Researcher: The target is a Streptococcus glycosyltransferase family 2 protein, possibly just one domain of it, and the binder is a nanobody.

Target sequence: MKNELISIIVPIYNVENYLRMCLDSIQNQTYTNFECLLINDGSLDNSAEICREYAAKDSRFRYFEKENGGVSSARNLGIERSEGVYITFVDSDDWVEPDYLEVLYSTIVQEKADISVSTYKQFNTKENCWYLHSFQRGYESAFLKMMN

Starting nanobody: QVQLQESGGGLVQAGGSLRLSCAASGRTDSIEGMGWFRQAPGKEREFVATIQVDDGNAYYTDSVKGRFTISRDNAKNTVYLQMNSLKPDDTAVYYCAALVTEDDSSGSSYVEWYWGQGTQVTVSS

Folding the sequences together gives this model.
């Protein structure tokens, strides 16, 4: 059952040549209950136009634009604006397999059943979010903890 | 605010045609795209078609390609959806939508969808 919202944060800086492949791979996920936050960190190429195209054709894609401040600042804005129960990062010059979110979600269910799960939310955020950490199959997806 | 007014819905037999229209008013200078979403009973709202204001590029969901055409008139505040070869599966409430650029006080900007009230399209067999 795919009921919980996953936020995918994609930091973007001068990636016009890779971005469509990345976004297509996200758009075609088998786990459909997601939002994708496109954080344009002040790109100088056509990245902004590509982002606006995807936002215009699929309401799950949410576009944000900020003055350039580096990948960490873009990730932090994405975390701040996310509405998902779970958050994952995808690099804008990469792509993901069709079952990427489905596999991550299945992993989260297994980890939530483990009594030894850490309570990092108490120490790390002004917002109530959980971070994802993938351990399998050539994917590695991680959240930076928000320390403000 | 952006305000959207749909018209042109109704009842039509399968194979027929309808033309929806949507007029935007209010903060229209912040609109970067306009289009249509639809919601059938018991289903989530789904994308149908949009057209970008600056370059006129149009995008369609796969199930309507070749049958529906989105266009914008000379006023640029009104968009139309020409729906041909209608099928019973096209039955839904059709919502006009506008993608609007918003600024926040920190110097960032973002885009957000605004919605009309919807117009019913019913395709009988």

Where is the site?

Modeller: It spans a helix, the loop and strand that follow it, and a second helix. All complexes here are computed models, so the outcomes are predictions rather than measurements. Numbering is sequential along each chain, with no antibody scheme.

The nanobody's CDR3 pairs backbone to backbone with the target strand at Y63 and E65. Binder L99 covers target A55 and A56, while binder E32 and D104 form salt bridges with target R52 and R81, respectively. Each trial starts from the best design so far, the baseline.

Researcher: What does S108→I in CDR3 do?

Modeller: Its predicted effect is positive, and it enters the baseline. Serine lies against target K66, and isoleucine keeps that contact while also reaching L77. The larger, nonpolar side chain probably helps by covering this hydrophobic spot.

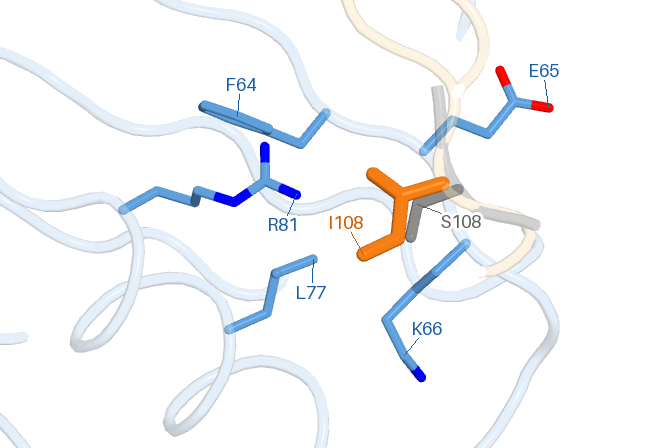
S108→I near target K66 and L77, with the old side chain gray, the new one orange and target residues blue. In every panel, a dashed line is a polar contact in that particular model; some don't hold up in repeat predictions, and the text doesn't count them.

Researcher: What about Y59→W in CDR2, with T101→Y and W113→L in CDR3?

Modeller: That is a large predicted loss, so the baseline stays. Beforehand, binder Y59 rests on target E53 and K57, T101 grazes R52, and W113 covers A56 and S59. The variant cannot be placed reliably, so its contacts offer no explanation.

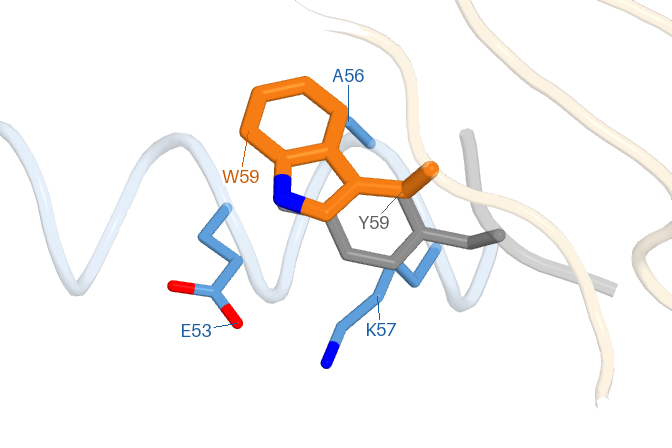
Y59→W beside target E53, A56 and K57.

Researcher: And E32→D in CDR1, with L99→F, S109→A and Y110→V in CDR3?

Modeller: Predicted affinity is far lower, and none is kept. A shorter acid might miss target R52, phenylalanine might crowd A55 and A56, and valine might cover F64 less well than tyrosine. Without a dependable pose, these remain guesses.

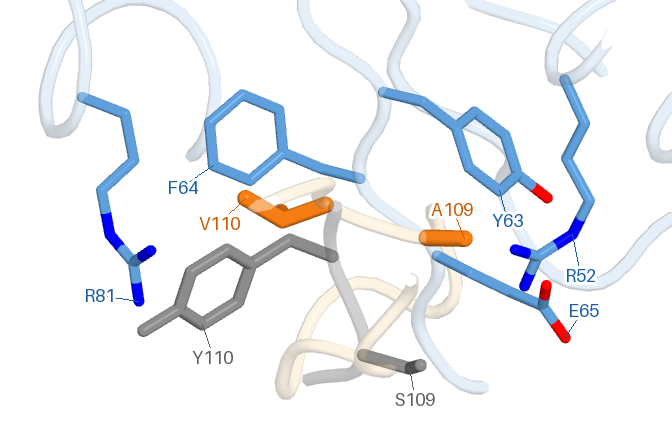
S109→A and Y110→V laid onto the earlier pose, near target F64 and E65.

Researcher: How does G33→N in CDR1 fare with S109→K and W113→H?

Modeller: It is predicted to bind better, and all three join the baseline. N33 reaches target A56, where glycine has no steady contact. K109 preserves the backbone hydrogen bond to target E65, and H113 still covers A56 and S59. In the framework, F37 shifts from target S59 to K57 and W115 meets S59, while CDR2's T50 loses its hydrogen bond to the A56 backbone. The added packing may help, but no mutation is tested alone.

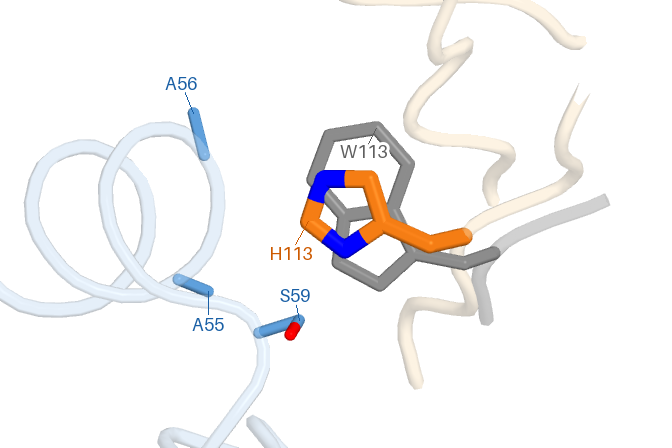
W113→H beside target A55, A56 and S59.

Researcher: What happens with L99→R, D104→F, K109→L and V111→Y, all in CDR3?

Modeller: The predicted effect is strongly negative, and the baseline holds. No trustworthy pose emerges. Phenylalanine cannot reproduce D104's salt bridge with target R81, and arginine would put a charge against A55 and A56, so either could contribute.

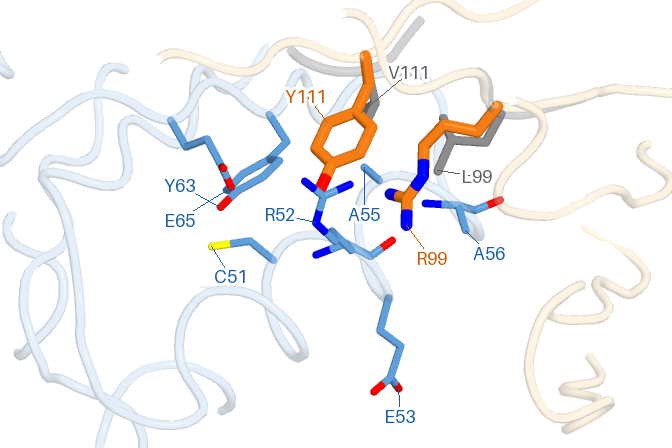
L99→R and V111→Y laid onto the earlier pose, near target A55, A56 and Y63.

Researcher: What about T50→S, Y59→F and L99→I?

Modeller: This variant is far inferior by the score and is dropped. Binder position 50 loses its faint touch on target A56, 59 leaves K57, and 99 keeps A56 but loses A55. Binder N33 and H113 also leave A56, although H113 gains a hydrogen bond to the A55 backbone. Even conservative mutations seem able to loosen the fit on this helix.

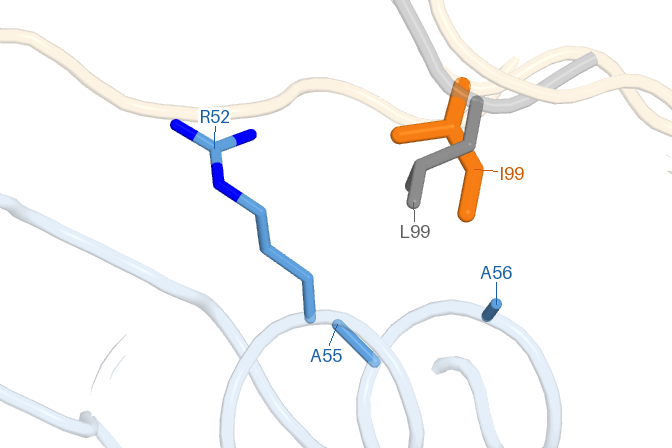
L99→I beside target R52, A55 and A56.

Researcher: And T50→Y, I108→L and V111→E?

Modeller: They bring a large predicted loss, leaving the baseline unchanged. Y50 gains packing on target A56 and K57, and E111 adds a salt bridge with R52. However, L108 lacks the R81 contact that isoleucine makes in this baseline, and binder N33 and H113 again leave A56. The bulky tyrosine may displace its neighbours, but the contacts do not clearly explain so large a loss.

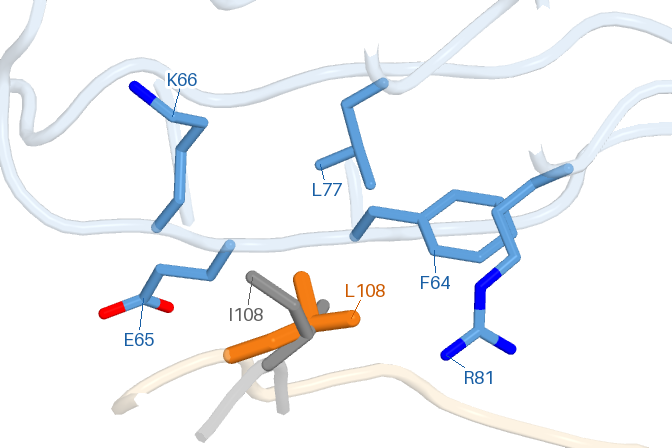
I108→L among target F64, L77 and R81.

Researcher: What comes of N57→K in CDR2, with Y110→E, V111→Y and E112→V in CDR3?

Modeller: Predicted affinity is higher, and this becomes the baseline. E110 still lies on target F64 and adds salt bridges with R62 and R81, a natural setting for an acid. Y111 retains valine's contacts with target Y63, extends over R52 and E65, and hydrogen bonds to E65. Elsewhere, binder Y59 picks up target E53, and H113 trades A56 packing for a bond to the A55 backbone. Binder positions 57 and 112 make no steady contact before or after, so 110 and 111 are the likelier contributors.

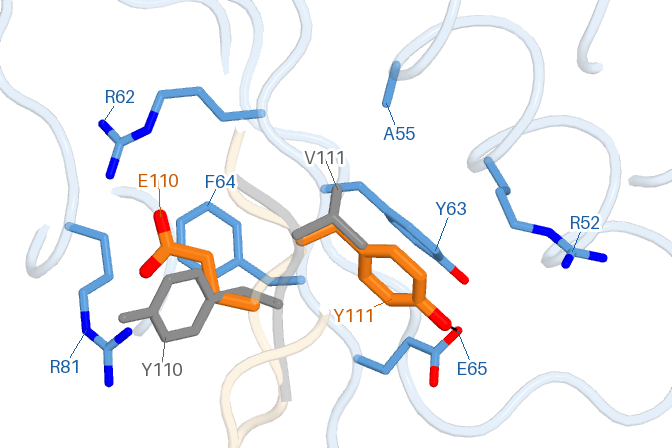
V111→Y and Y110→E with target R52, R62, Y63, E65 and R81.

Researcher: How about Y59→L, L99→I and Y111→Q?

Modeller: The variant is predicted to bind much worse and is set aside. L59 loses target K57, I99 loses A55, and Q111 loses both packing and hydrogen bonding with E65. Binder N33, I108 and K109 shed packing too, suggesting a looser fit on both helix and strand.

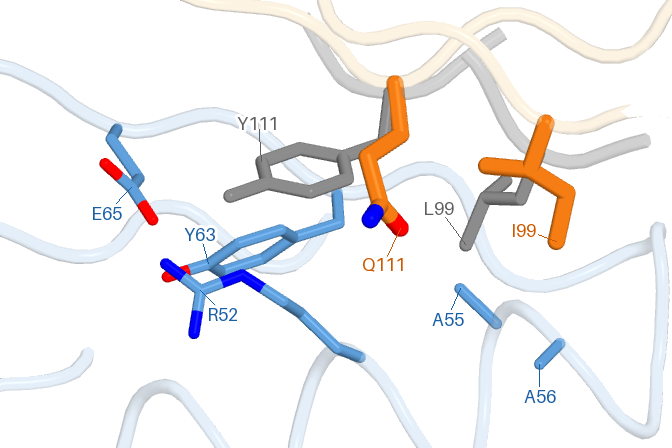
Y111→Q and L99→I near target A55, A56, Y63 and E65.

Researcher: What do T50→W, L99→Y, I108→F and H113→F do?

Modeller: Their predicted effect is strongly negative, so none carries forward. The pose is too uncertain to read. Larger rings may overfill the space around target A55 and A56, and phenylalanine cannot make histidine's side-chain hydrogen bond.

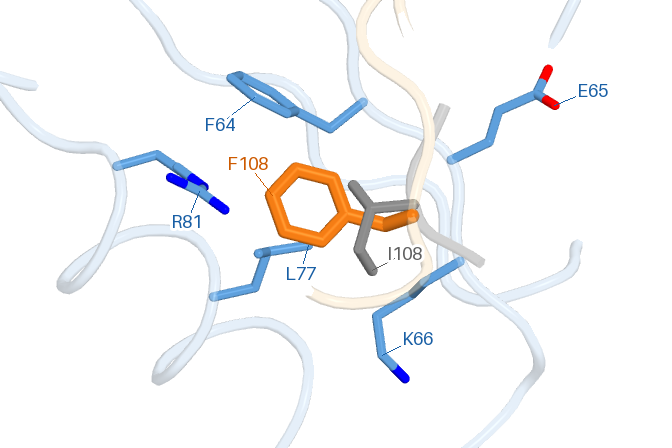
I108→F near target F64, K66 and L77.

Researcher: And T50→N and Y59→S, with G107→K and E110→Q in CDR3?

Modeller: That is a predicted loss, and the baseline stands. Q110 stays on target F64 but, being neutral, forfeits the salt bridges with R62 and R81. Serine at binder 59 only brushes target K57, while positions 50 and 107 remain marginal. Lost charge pairing and lost aromatic packing are both plausible causes.

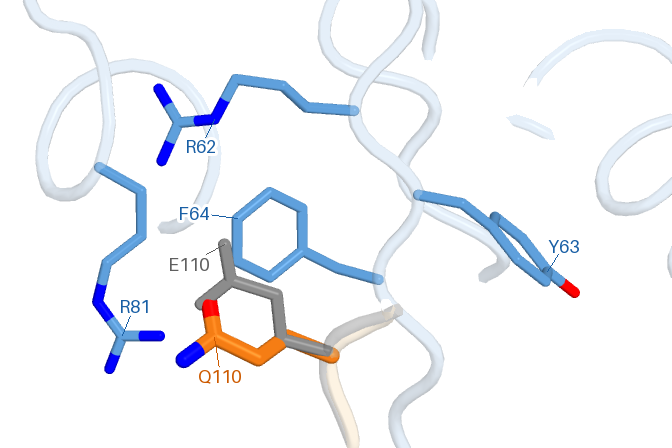
E110→Q beside target R62, F64 and R81.

Researcher: What about N33→D, L99→V, K109→Y and Y111→R?

Modeller: Predicted affinity is much lower, and the set is discarded. D33 gains a salt bridge with target R52, and R111 gains one with E65. Yet V99 no longer reaches A55, Y109 stops packing against E65, and R111 lacks tyrosine's packing on R52 and E65. The new charge pairs apparently cannot make up for the poorer fit.

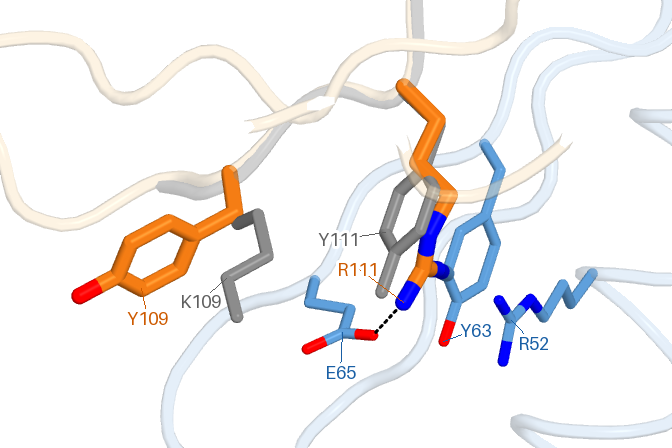
Y111→R and K109→Y with target R52, Y63 and E65.

Researcher: How does D54→S in CDR2 do with I108→Y and K109→R?

Modeller: Predicted affinity is about the same, so the baseline is retained. Position 54 stays clear of the target, Y108 covers K66 and L77 as isoleucine does, and R109 keeps lysine's contacts with E65. Binder H113 loses its bond to target A55 without an evident net cost.

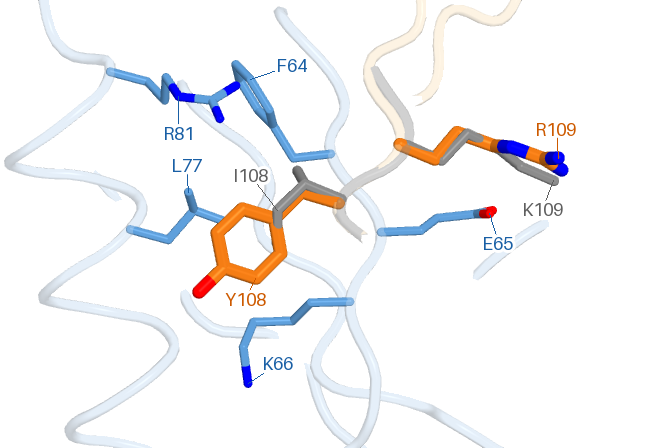
I108→Y and K109→R near target E65, K66 and L77.

Researcher: And T50→S, Y59→R, K109→G and Y111→F?

Modeller: This is inferior by the score and is not adopted. G109 and F111 keep their backbone bonds, but glycine loses packing on target E65, and phenylalanine lacks the hydroxyl to bond with it. Binder R59 forms a salt bridge with target E53, yet leaves K57 and approaches the similarly charged R20. S50 falls out of contact. Any of these could matter.

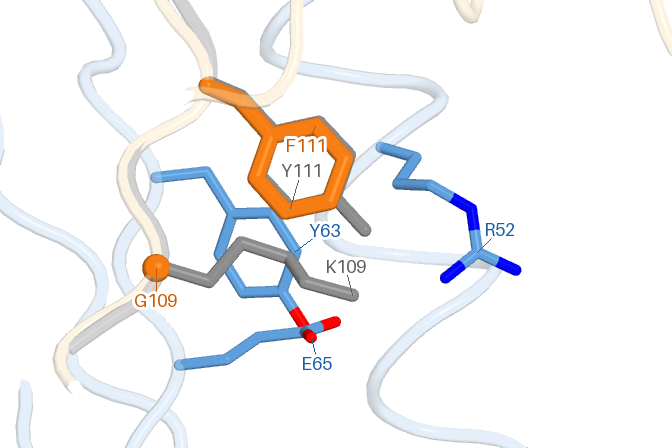
Y111→F and K109→G beside target R52, Y63 and E65.

Researcher: What does D54→G do alone?

Modeller: The predicted effect is roughly neutral, and the baseline keeps aspartate. Neither residue holds a contact with the target, which probably explains the indifference.

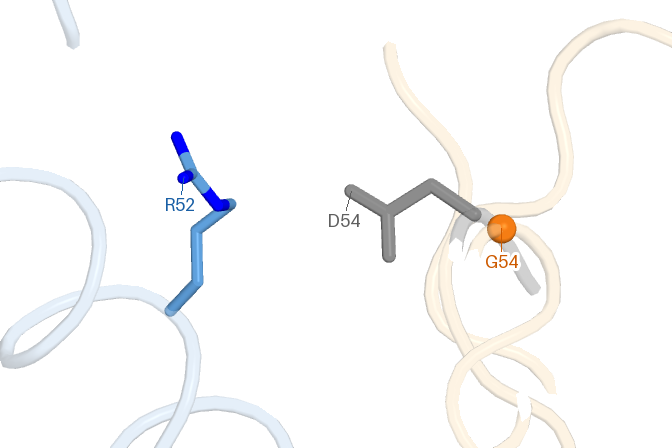
D54→G shown with target R52.

Researcher: What about L99→M, G107→T, I108→K and Y111→F?

Modeller: The variant is predicted to bind worse, so the baseline remains. T107 adds a backbone bond with target E67, and K108 trades K66 packing for a salt bridge with E80. Meanwhile, M99 shifts from target A56 toward R52, N33 also leaves A56, and F111 loses the hydrogen bond to E65. These losses seem to outweigh the additions.

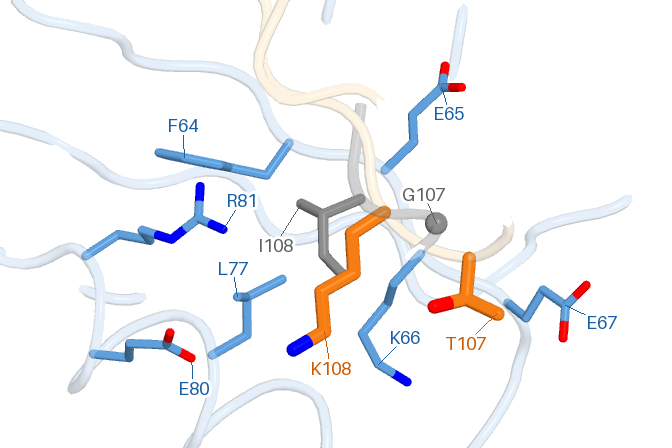
I108→K and G107→T near target K66, E67, L77 and E80.

Researcher: And D54→V, Y59→F, L99→I and Y111→R?

Modeller: They give a large predicted loss and are not kept. V54 remains out of contact, F59 loses target E53, and I99 again loses A55. R111 gives up target E65 and bonds to the R52 backbone, bringing two positive charges close together. Repulsion and thinner packing may both contribute.

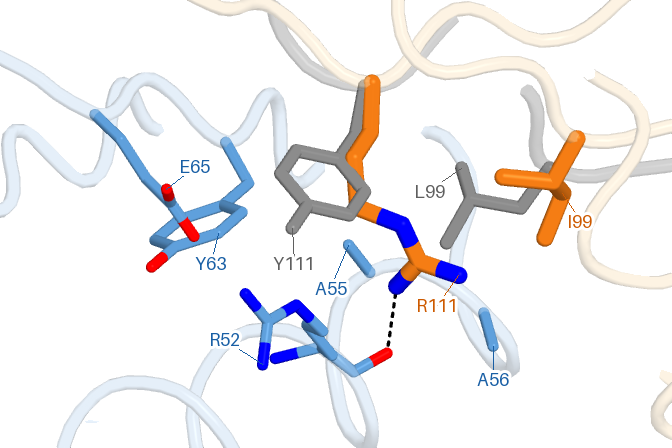
Y111→R and L99→I with target R52, A55, A56 and E65.

Researcher: Which design is best overall?

Modeller: It carries G33→N, N57→K, S108→I, S109→K, Y110→E, V111→Y, E112→V and W113→H. It is predicted to bind far better than the start, with a confidently modelled interface.

Final sequence: QVQLQESGGGLVQAGGSLRLSCAASGRTDSIENMGWFRQAPGKEREFVATIQVDDGKAYYTDSVKGRFTISRDNAKNTVYLQMNSLKPDDTAVYYCAALVTEDDSSGIKEYVHYWGQGTQVTVSS

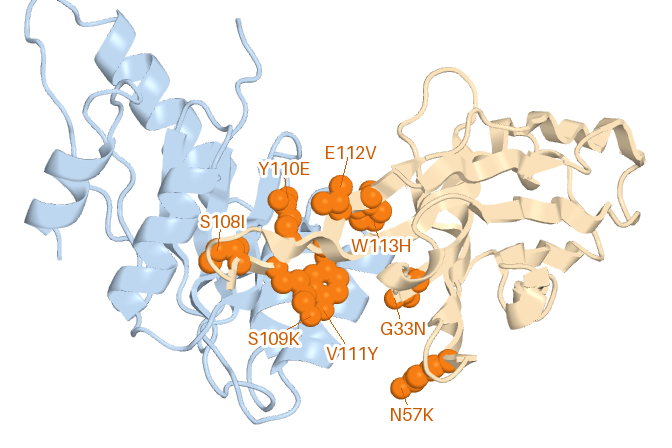
The whole final complex, with the target pale blue, the binder pale orange and side chains that differ from the start as orange spheres.

Researcher: So what does this target want from a binder?

Modeller: The predictions favor a CDR3 whose backbone pairs with the target strand through positions 109 and 111. Around that pairing, they favor a sizeable side chain at 108 reaching target L77, acids at 104 and 110 facing the target's arginines, and tyrosine at 111 to both pack and hydrogen bond with E65. Lysine or arginine appears to suit 109. Only S108→I shows a gain in isolation, so the other preferences are inferred from combinations.

On the helix, they favor leucine at binder 99 spanning target A55 and A56, and tyrosine at 59 spanning E53 and K57, supported by binder N33, H113 and the framework aromatics. Every trial replacing binder T50, Y59 or L99 is a predicted loss, though always alongside other mutations. The models thus argue against crowding the target's alanines, neutralizing binder E110, or giving up close packing for a new salt bridge.